Scientist: Which surface does this minibinder cover? Its target is a DUF4440 domain-containing protein from Bacillales.

Target sequence: MNYEEALKKYIEATNTHDFNNVKKVLHDKAIYWFTNKTCTSISDIQNYFENAWKLIKEEVYTAKDIQWISTDQNSATCIYTYHYEGYYNGKLVSGNGRATNIFIKTNNNEWKLIHEHLSSLA

Starting binder: NIPLKPGVKLSPAERDEAQRMLHYYLMFLIPGADGSASPADIRRAEENVDFLIEVLEDAAKLQ

In silico complex, binder last:
Amino acid sequence: MNYEEALKKYIEATNTHDFNNVKKVLHDKAIYWFTNKTCTSISDIQNYFENAWKLIKEEVYTAKDIQWISTDQNSATCIYTYHYEGYYNGKLVSGNGRATNIFIKTNNNEWKLIHEHLSSLA
Amino acid sequence: NIPLKPGVKLSPAERDEAQRMLHYYLMFLIPGADGSASPADIRRAEENVDFLIEVLEDAAKLQ
């Protein structure tokens, strides 16, 4: 099973701060939900990531307390606590929130992220 | 709503709220801005971030 590696690769890609790497892990129909916005296209998702990396320099994003809450041969859903830290105008900032990720296995036997929902802590 | 200002101590609850507000601006509001967000709205959000950072830094110094 490669879905655990798919999450690891997604987090690693995010930390390269290069959307070309993130795009490789995304399903073409990926949808992101944030508290204030829905991203319904790869272009929307790219804009979000590039805006975030522009705002917070040297950002490091990690997943903690990962739970795979539903898994089968072709789909896997996990929840985790995300943590970010980096520099806003040279000042260290950080925070934690909640994430849900859904991965599906494509016809090419590659696991792709098809949904991400981010919220703040409860 | 919790009144926050620089130069004063924060209770643990006030510090947590300031961090939650800062998190919202940095993770969601500013990065999620699209063509419908005016430059003035973005500038106001950035001013709020600067304010929250000042509040948190001052509180850390005061113990």

Colleague: It lies across target strands bearing Tyr82, Tyr84, Tyr88 and Val93, and a helical patch around Asn51 and Leu55. The binder's first helix supplies most contacts, while its second reaches target Tyr88 and Lys91. All structures and binding outcomes here are computed, not measured.

Scientist: The first round is p.Leu26Tyr, in helix 1. What happens?

Colleague: It comes out behind in the prediction. Leucine rests against target Leu55, Tyr88 and Val93; tyrosine trades Leu55 for Ile56 and Tyr84. The binder shifts, losing hydrogen bonds to target Ser94 and Tyr48 and gaining others to Tyr84 and Asn36. The ring may be too bulky here. The starting design remains our baseline.

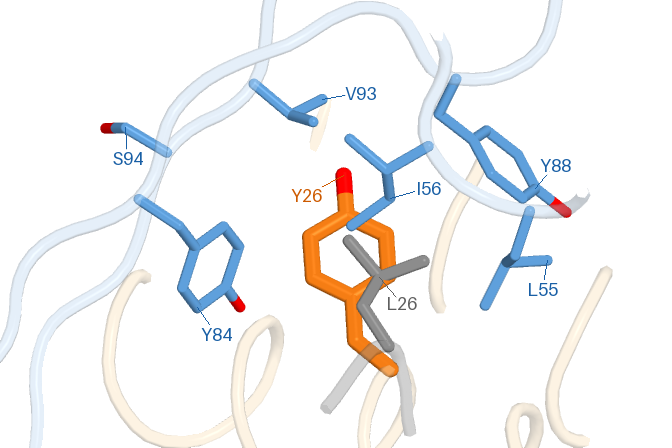
The p.Leu26Tyr site, with the old side chain gray, the new one orange, and target residues including Leu55, Tyr84, Tyr88 and Val93 blue. In every panel, a dashed line is a polar contact in that particular model; the text counts only contacts that most of the models share.

Scientist: What about p.Asp34Trp, in the loop between the helices?

Colleague: Predicted affinity is lower. Aspartate forms a salt bridge with target Lys37. Tryptophan instead lies against Asn51, Lys54 and Leu55, with a backbone hydrogen bond to Asn51. Those contacts apparently fail to repay the lost charge pair.

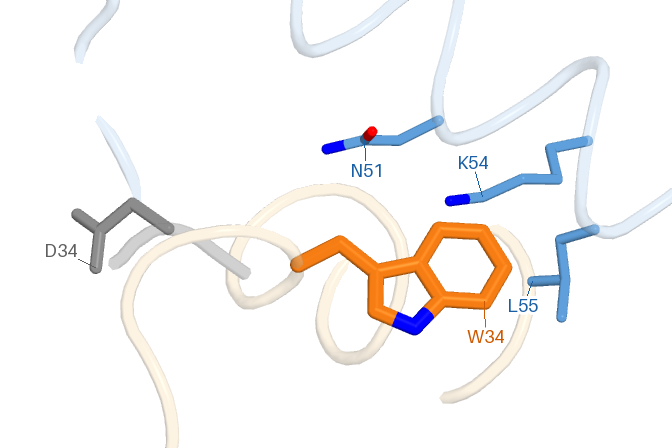
The p.Asp34Trp site near target Asn51, Lys54 and Leu55, with the old binder overlaid on the new pose.

Scientist: And p.Tyr25Asn, in helix 1?

Colleague: It is predicted to boost binding and becomes the baseline. Neither side chain touches the target consistently, but the pose changes. Binder Leu22 now meets target Val93, and binder Gln19 and His23 add hydrogen bonds to Ser94 and Tyr84, respectively. Meanwhile, binder Tyr24, Leu26 and Met27 lose their respective contacts with Thr35, Leu55 and Tyr48. The benefit seems indirect, perhaps arising from how the helix settles on the strands.

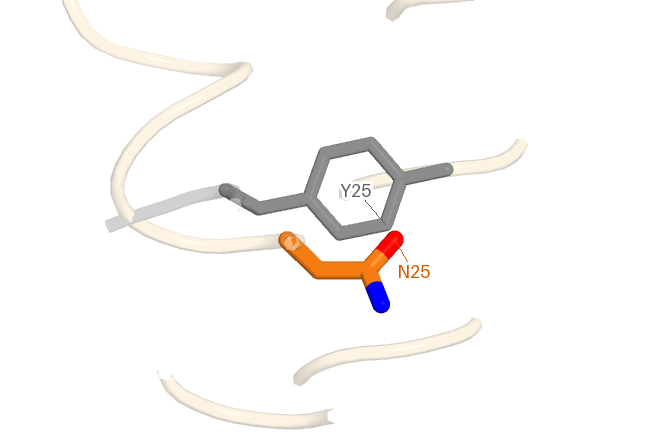
The p.Tyr25Asn site, with no target residue close enough to draw.

Scientist: How does p.Ile42Val fare, in helix 2?

Colleague: It is predicted to be neutral, so Ile42 stays. Neither residue has a lasting target contact, which may be why removing one carbon matters little.

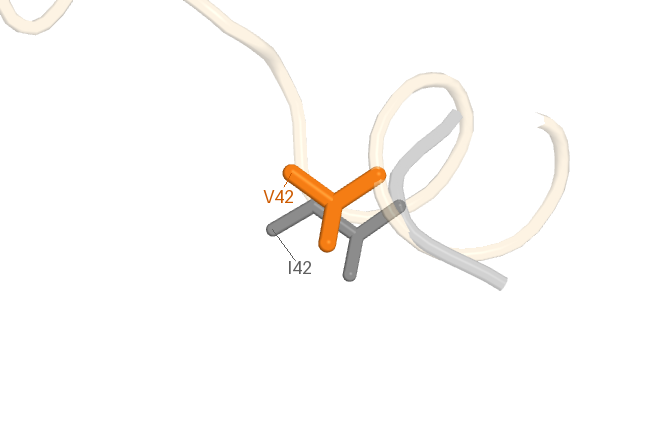
The p.Ile42Val site, with no target residue within drawing range.

Scientist: What does p.Pro31Ala do, late in helix 1?

Colleague: Predicted affinity is higher, and Ala31 joins Asn25 in the baseline. Proline touches target Asn51 and makes a backbone hydrogen bond to it. Alanine instead sits against Asn36 and Lys37, its backbone bonding to Lys37. Binder Ile30 gains target Leu55, Ala33 meets Asn51, and binder Ser36 hydrogen-bonds to Lys37, although binder Leu29 leaves Tyr88. Proline restricts the backbone and lacks an amide hydrogen, so replacing it plausibly lets this turn fit more comfortably.

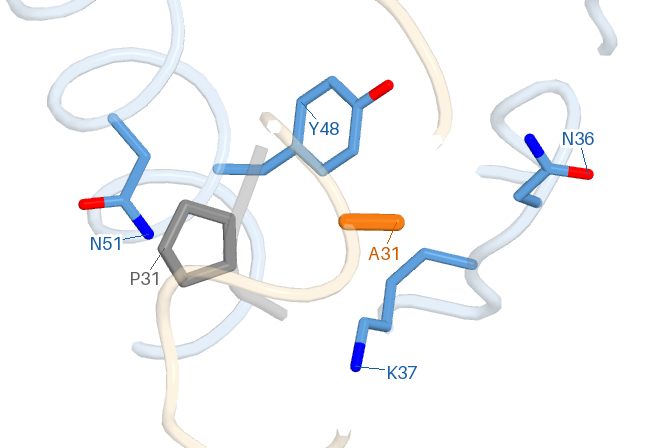
The p.Pro31Ala site with target Asn36, Lys37, Tyr48 and Asn51.

Scientist: And p.Ala31Lys, at the same position?

Colleague: That mutation is predicted to diminish binding. Lysine keeps the contacts with target Lys37, exchanges Asn36 for Phe34, and hydrogen-bonds to the Thr35 backbone. Binder His23 gains a bond to the target's Asn96 backbone, but binder Met27 leaves Tyr84 and Ser36 loses its bond to Lys37. A long, positive side chain beside a target lysine may unsettle the arrangement.

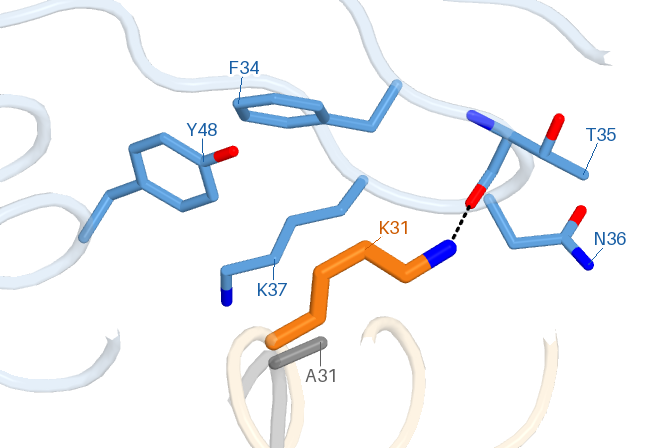
The p.Ala31Lys site with target Phe34, Thr35, Asn36 and Lys37.

Scientist: Next is p.Val49Tyr, in helix 2. How does it compare?

Colleague: It comes out far behind in the prediction. Valine leans on target Tyr88. Tyrosine does too, adding a hydrogen bond to that residue's backbone and reaching Val93. However, binder Leu22 loses Val93, Gln19 loses its bond to the Ser94 backbone, and Leu29 moves from target Leu55 to Tyr88. The larger ring seems to gain its contacts at the expense of helix 1.

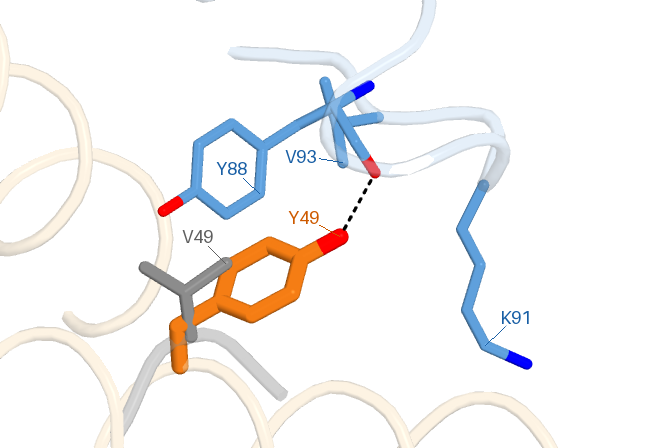
The p.Val49Tyr site with target Tyr88, Lys91 and Val93.

Scientist: What follows from p.Ile30Val, in helix 1?

Colleague: Predicted affinity is about the same, and Ile30 stays. Isoleucine nestles among target Tyr48, Asn51, Ala52 and Leu55. The shorter valine retains all but Leu55, apparently covering enough of this patch.

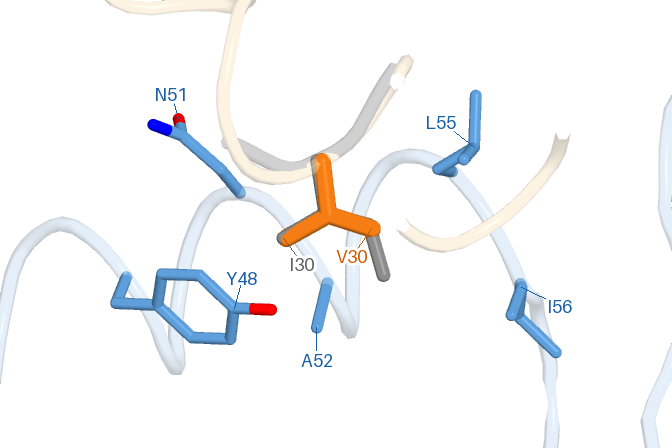
The p.Ile30Val site with target Tyr48, Asn51, Ala52 and Leu55.

Scientist: How about p.Ala31Ser?

Colleague: It comes out level in the prediction and is not carried forward. Serine reproduces alanine's contacts with target Asn36 and Lys37, including the backbone hydrogen bond. Taken with proline and lysine, this suggests the position suits a small residue with an ordinary backbone.

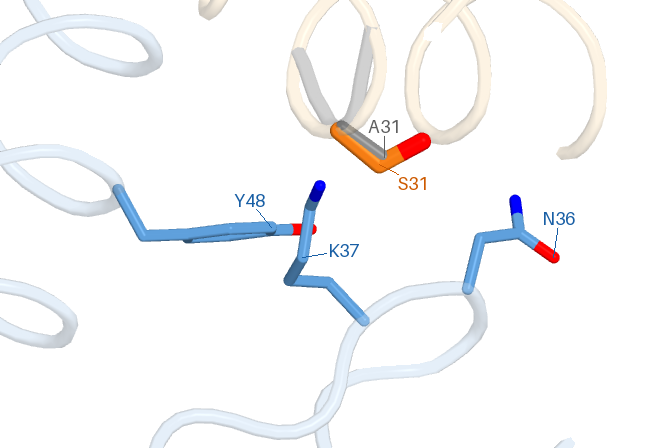
The p.Ala31Ser site with target Asn36, Lys37 and Tyr48.

Scientist: What does the round with p.Leu26Ser show?

Colleague: The mutation is predicted to be deleterious. In this baseline, leucine presses against target Tyr88 and Val93, whereas serine only grazes Leu55 and Tyr84. Binder Leu29 picks up Tyr88, evidently without compensating. Since tyrosine also falls behind here, a medium-sized hydrophobic side chain looks the best fit.

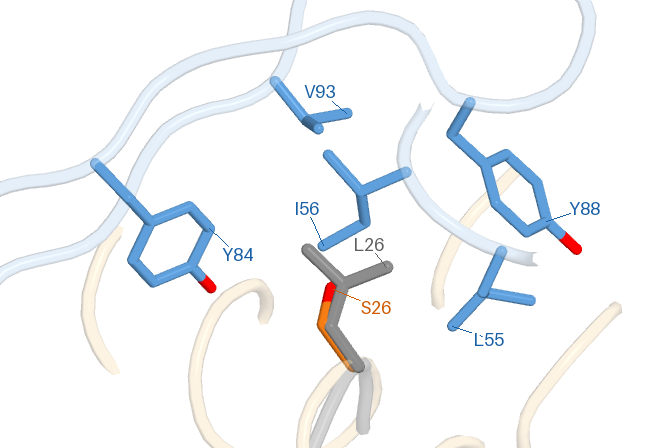
The p.Leu26Ser site with target Leu55, Tyr84, Tyr88 and Val93.

Scientist: And p.Gln19Arg, earlier in helix 1?

Colleague: Predicted binding is essentially unchanged, so Gln19 remains. Glutamine hydrogen-bonds to both the backbone and side chain of target Ser94, while arginine finds no stable partner. The contacts do not explain why losing those bonds costs so little.

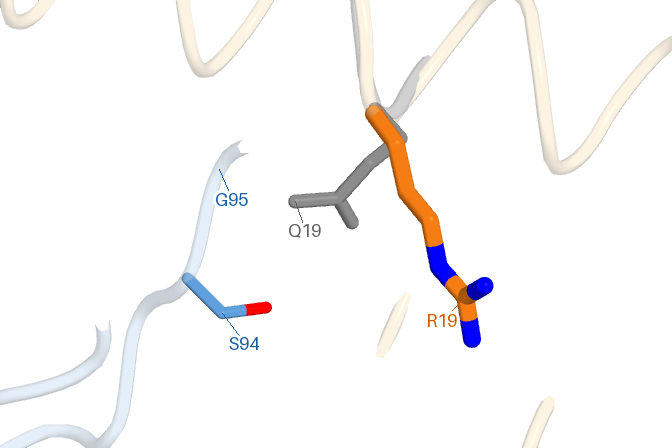
The p.Gln19Arg site with target Ser94 and Gly95.

Scientist: What about reversing a charge in helix 2, with p.Asp50Lys?

Colleague: That is predicted to be neutral, and the baseline holds. Aspartate by now only brushes target Tyr88. Lysine makes no persistent contact, though binder Leu29 gains one with Tyr88. Charge seems unimportant at this position.

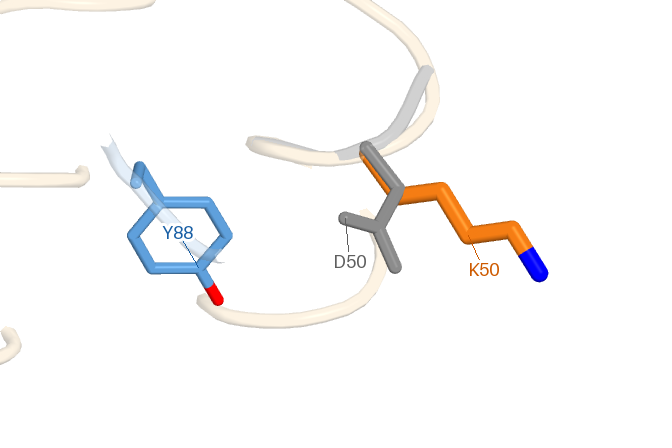
The p.Asp50Lys site with target Tyr88.

Scientist: How does p.Ala33Leu do, at the end of helix 1?

Colleague: It ties with the baseline in the prediction, so Ala33 stays. Leucine keeps alanine's contact with target Asn51 and extends to Leu55. Binder Leu29 and Ile30 already touch Leu55, so further coverage may add little.

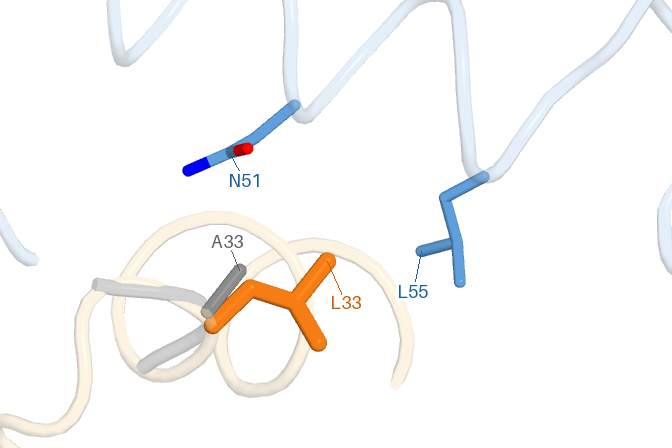
The p.Ala33Leu site with target Asn51 and Leu55.

Scientist: Back in helix 2, what of p.Asp50Thr?

Colleague: Predicted affinity hardly moves, and Asp50 is retained. Threonine, like aspartate, just skims target Tyr88. Negative, positive and uncharged residues all fare alike, as one might expect at the rim of an interface.

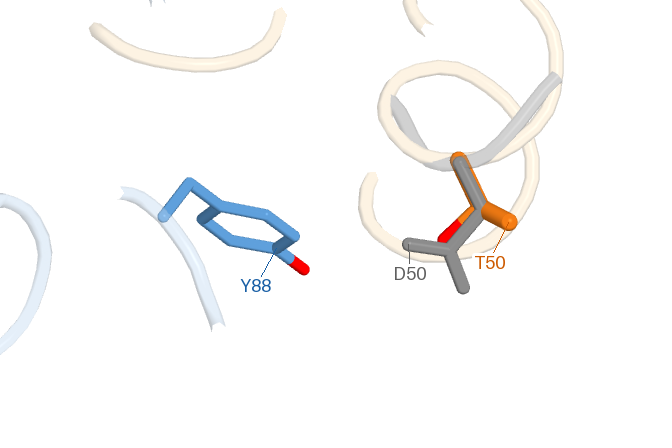
The p.Asp50Thr site with target Tyr88.

Scientist: And p.Phe28Arg, in helix 1?

Colleague: It is predicted to be neutral and is not adopted. In the starting design, Phe28 lies against target Phe34, Thr35, Leu118 and Ser119, but in this baseline it has only a glancing contact with Asn36. Arginine does likewise, while binder Leu29 gains Tyr88. The ring probably has little left to contribute in this pose.

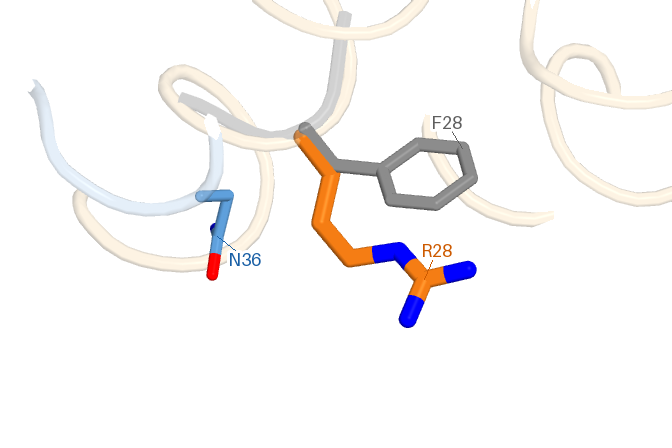
The p.Phe28Arg site with target Asn36.

Scientist: What happens with p.Gln19Ser?

Colleague: The prediction puts it level with the baseline, which stands. Serine gives up glutamine's hydrogen bonds to target Ser94 and forms nothing durable instead. As arginine behaves similarly, those bonds may be worth little more than bonds to water.

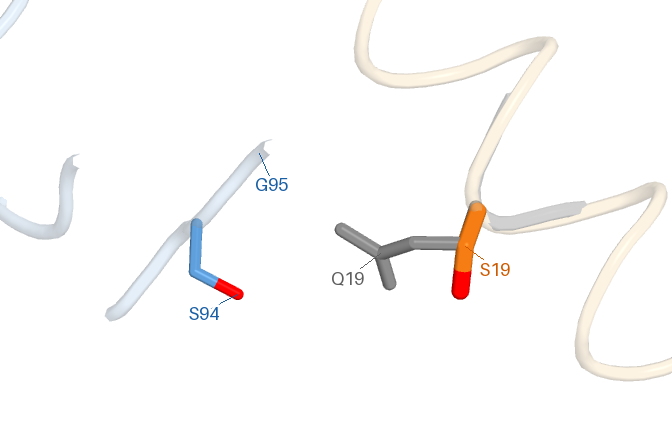
The p.Gln19Ser site with target Ser94 and Gly95.

Scientist: Which design is best overall?

Colleague: The one carrying p.Tyr25Asn and p.Pro31Ala. It comes out far ahead of the start in the prediction, with a confidently modelled interface.

Final binder: NIPLKPGVKLSPAERDEAQRMLHYNLMFLIAGADGSASPADIRRAEENVDFLIEVLEDAAKLQ

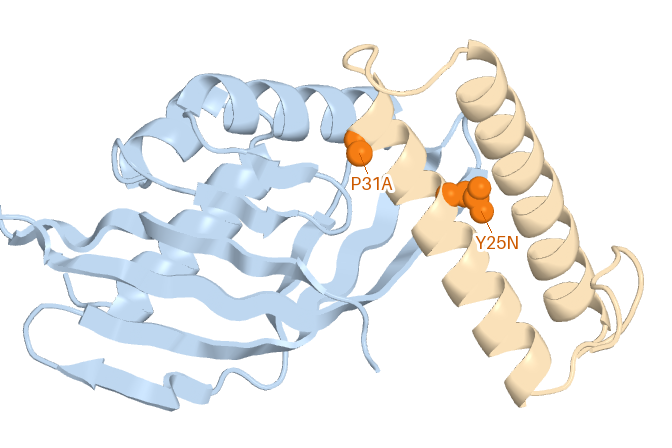
The final complex, with the target pale blue, the binder pale orange, and side chains that differ from the start as orange spheres.

Scientist: So what does this target want from a binder?

Colleague: The predictions favor moderately sized hydrophobic side chains over target Tyr88 and Val93, supplied by binder Leu22, Leu26, Val49 and Ile53. Binder Ile30 covers the helical patch, where valine also serves. Binder His23 hydrogen-bonds to target Tyr82 and Tyr84, and Met27 rests on Tyr84. Acidic binder residues Asp34 and Glu57 pair with target Lys37 and Lys91. Positions 22, 23, 27, 53 and 57 are never mutated, so their roles rest on modelled contacts alone.

The predictions also favor alanine or serine at binder position 31, and asparagine over tyrosine at 25, despite its lack of steady contact. Positions 19, 28, 33, 42 and 50 tolerate the replacements tried. What they disfavor is tyrosine or serine at 26, proline or lysine at 31, tryptophan in place of the acid at 34 and, most strongly, a bulky tyrosine at 49.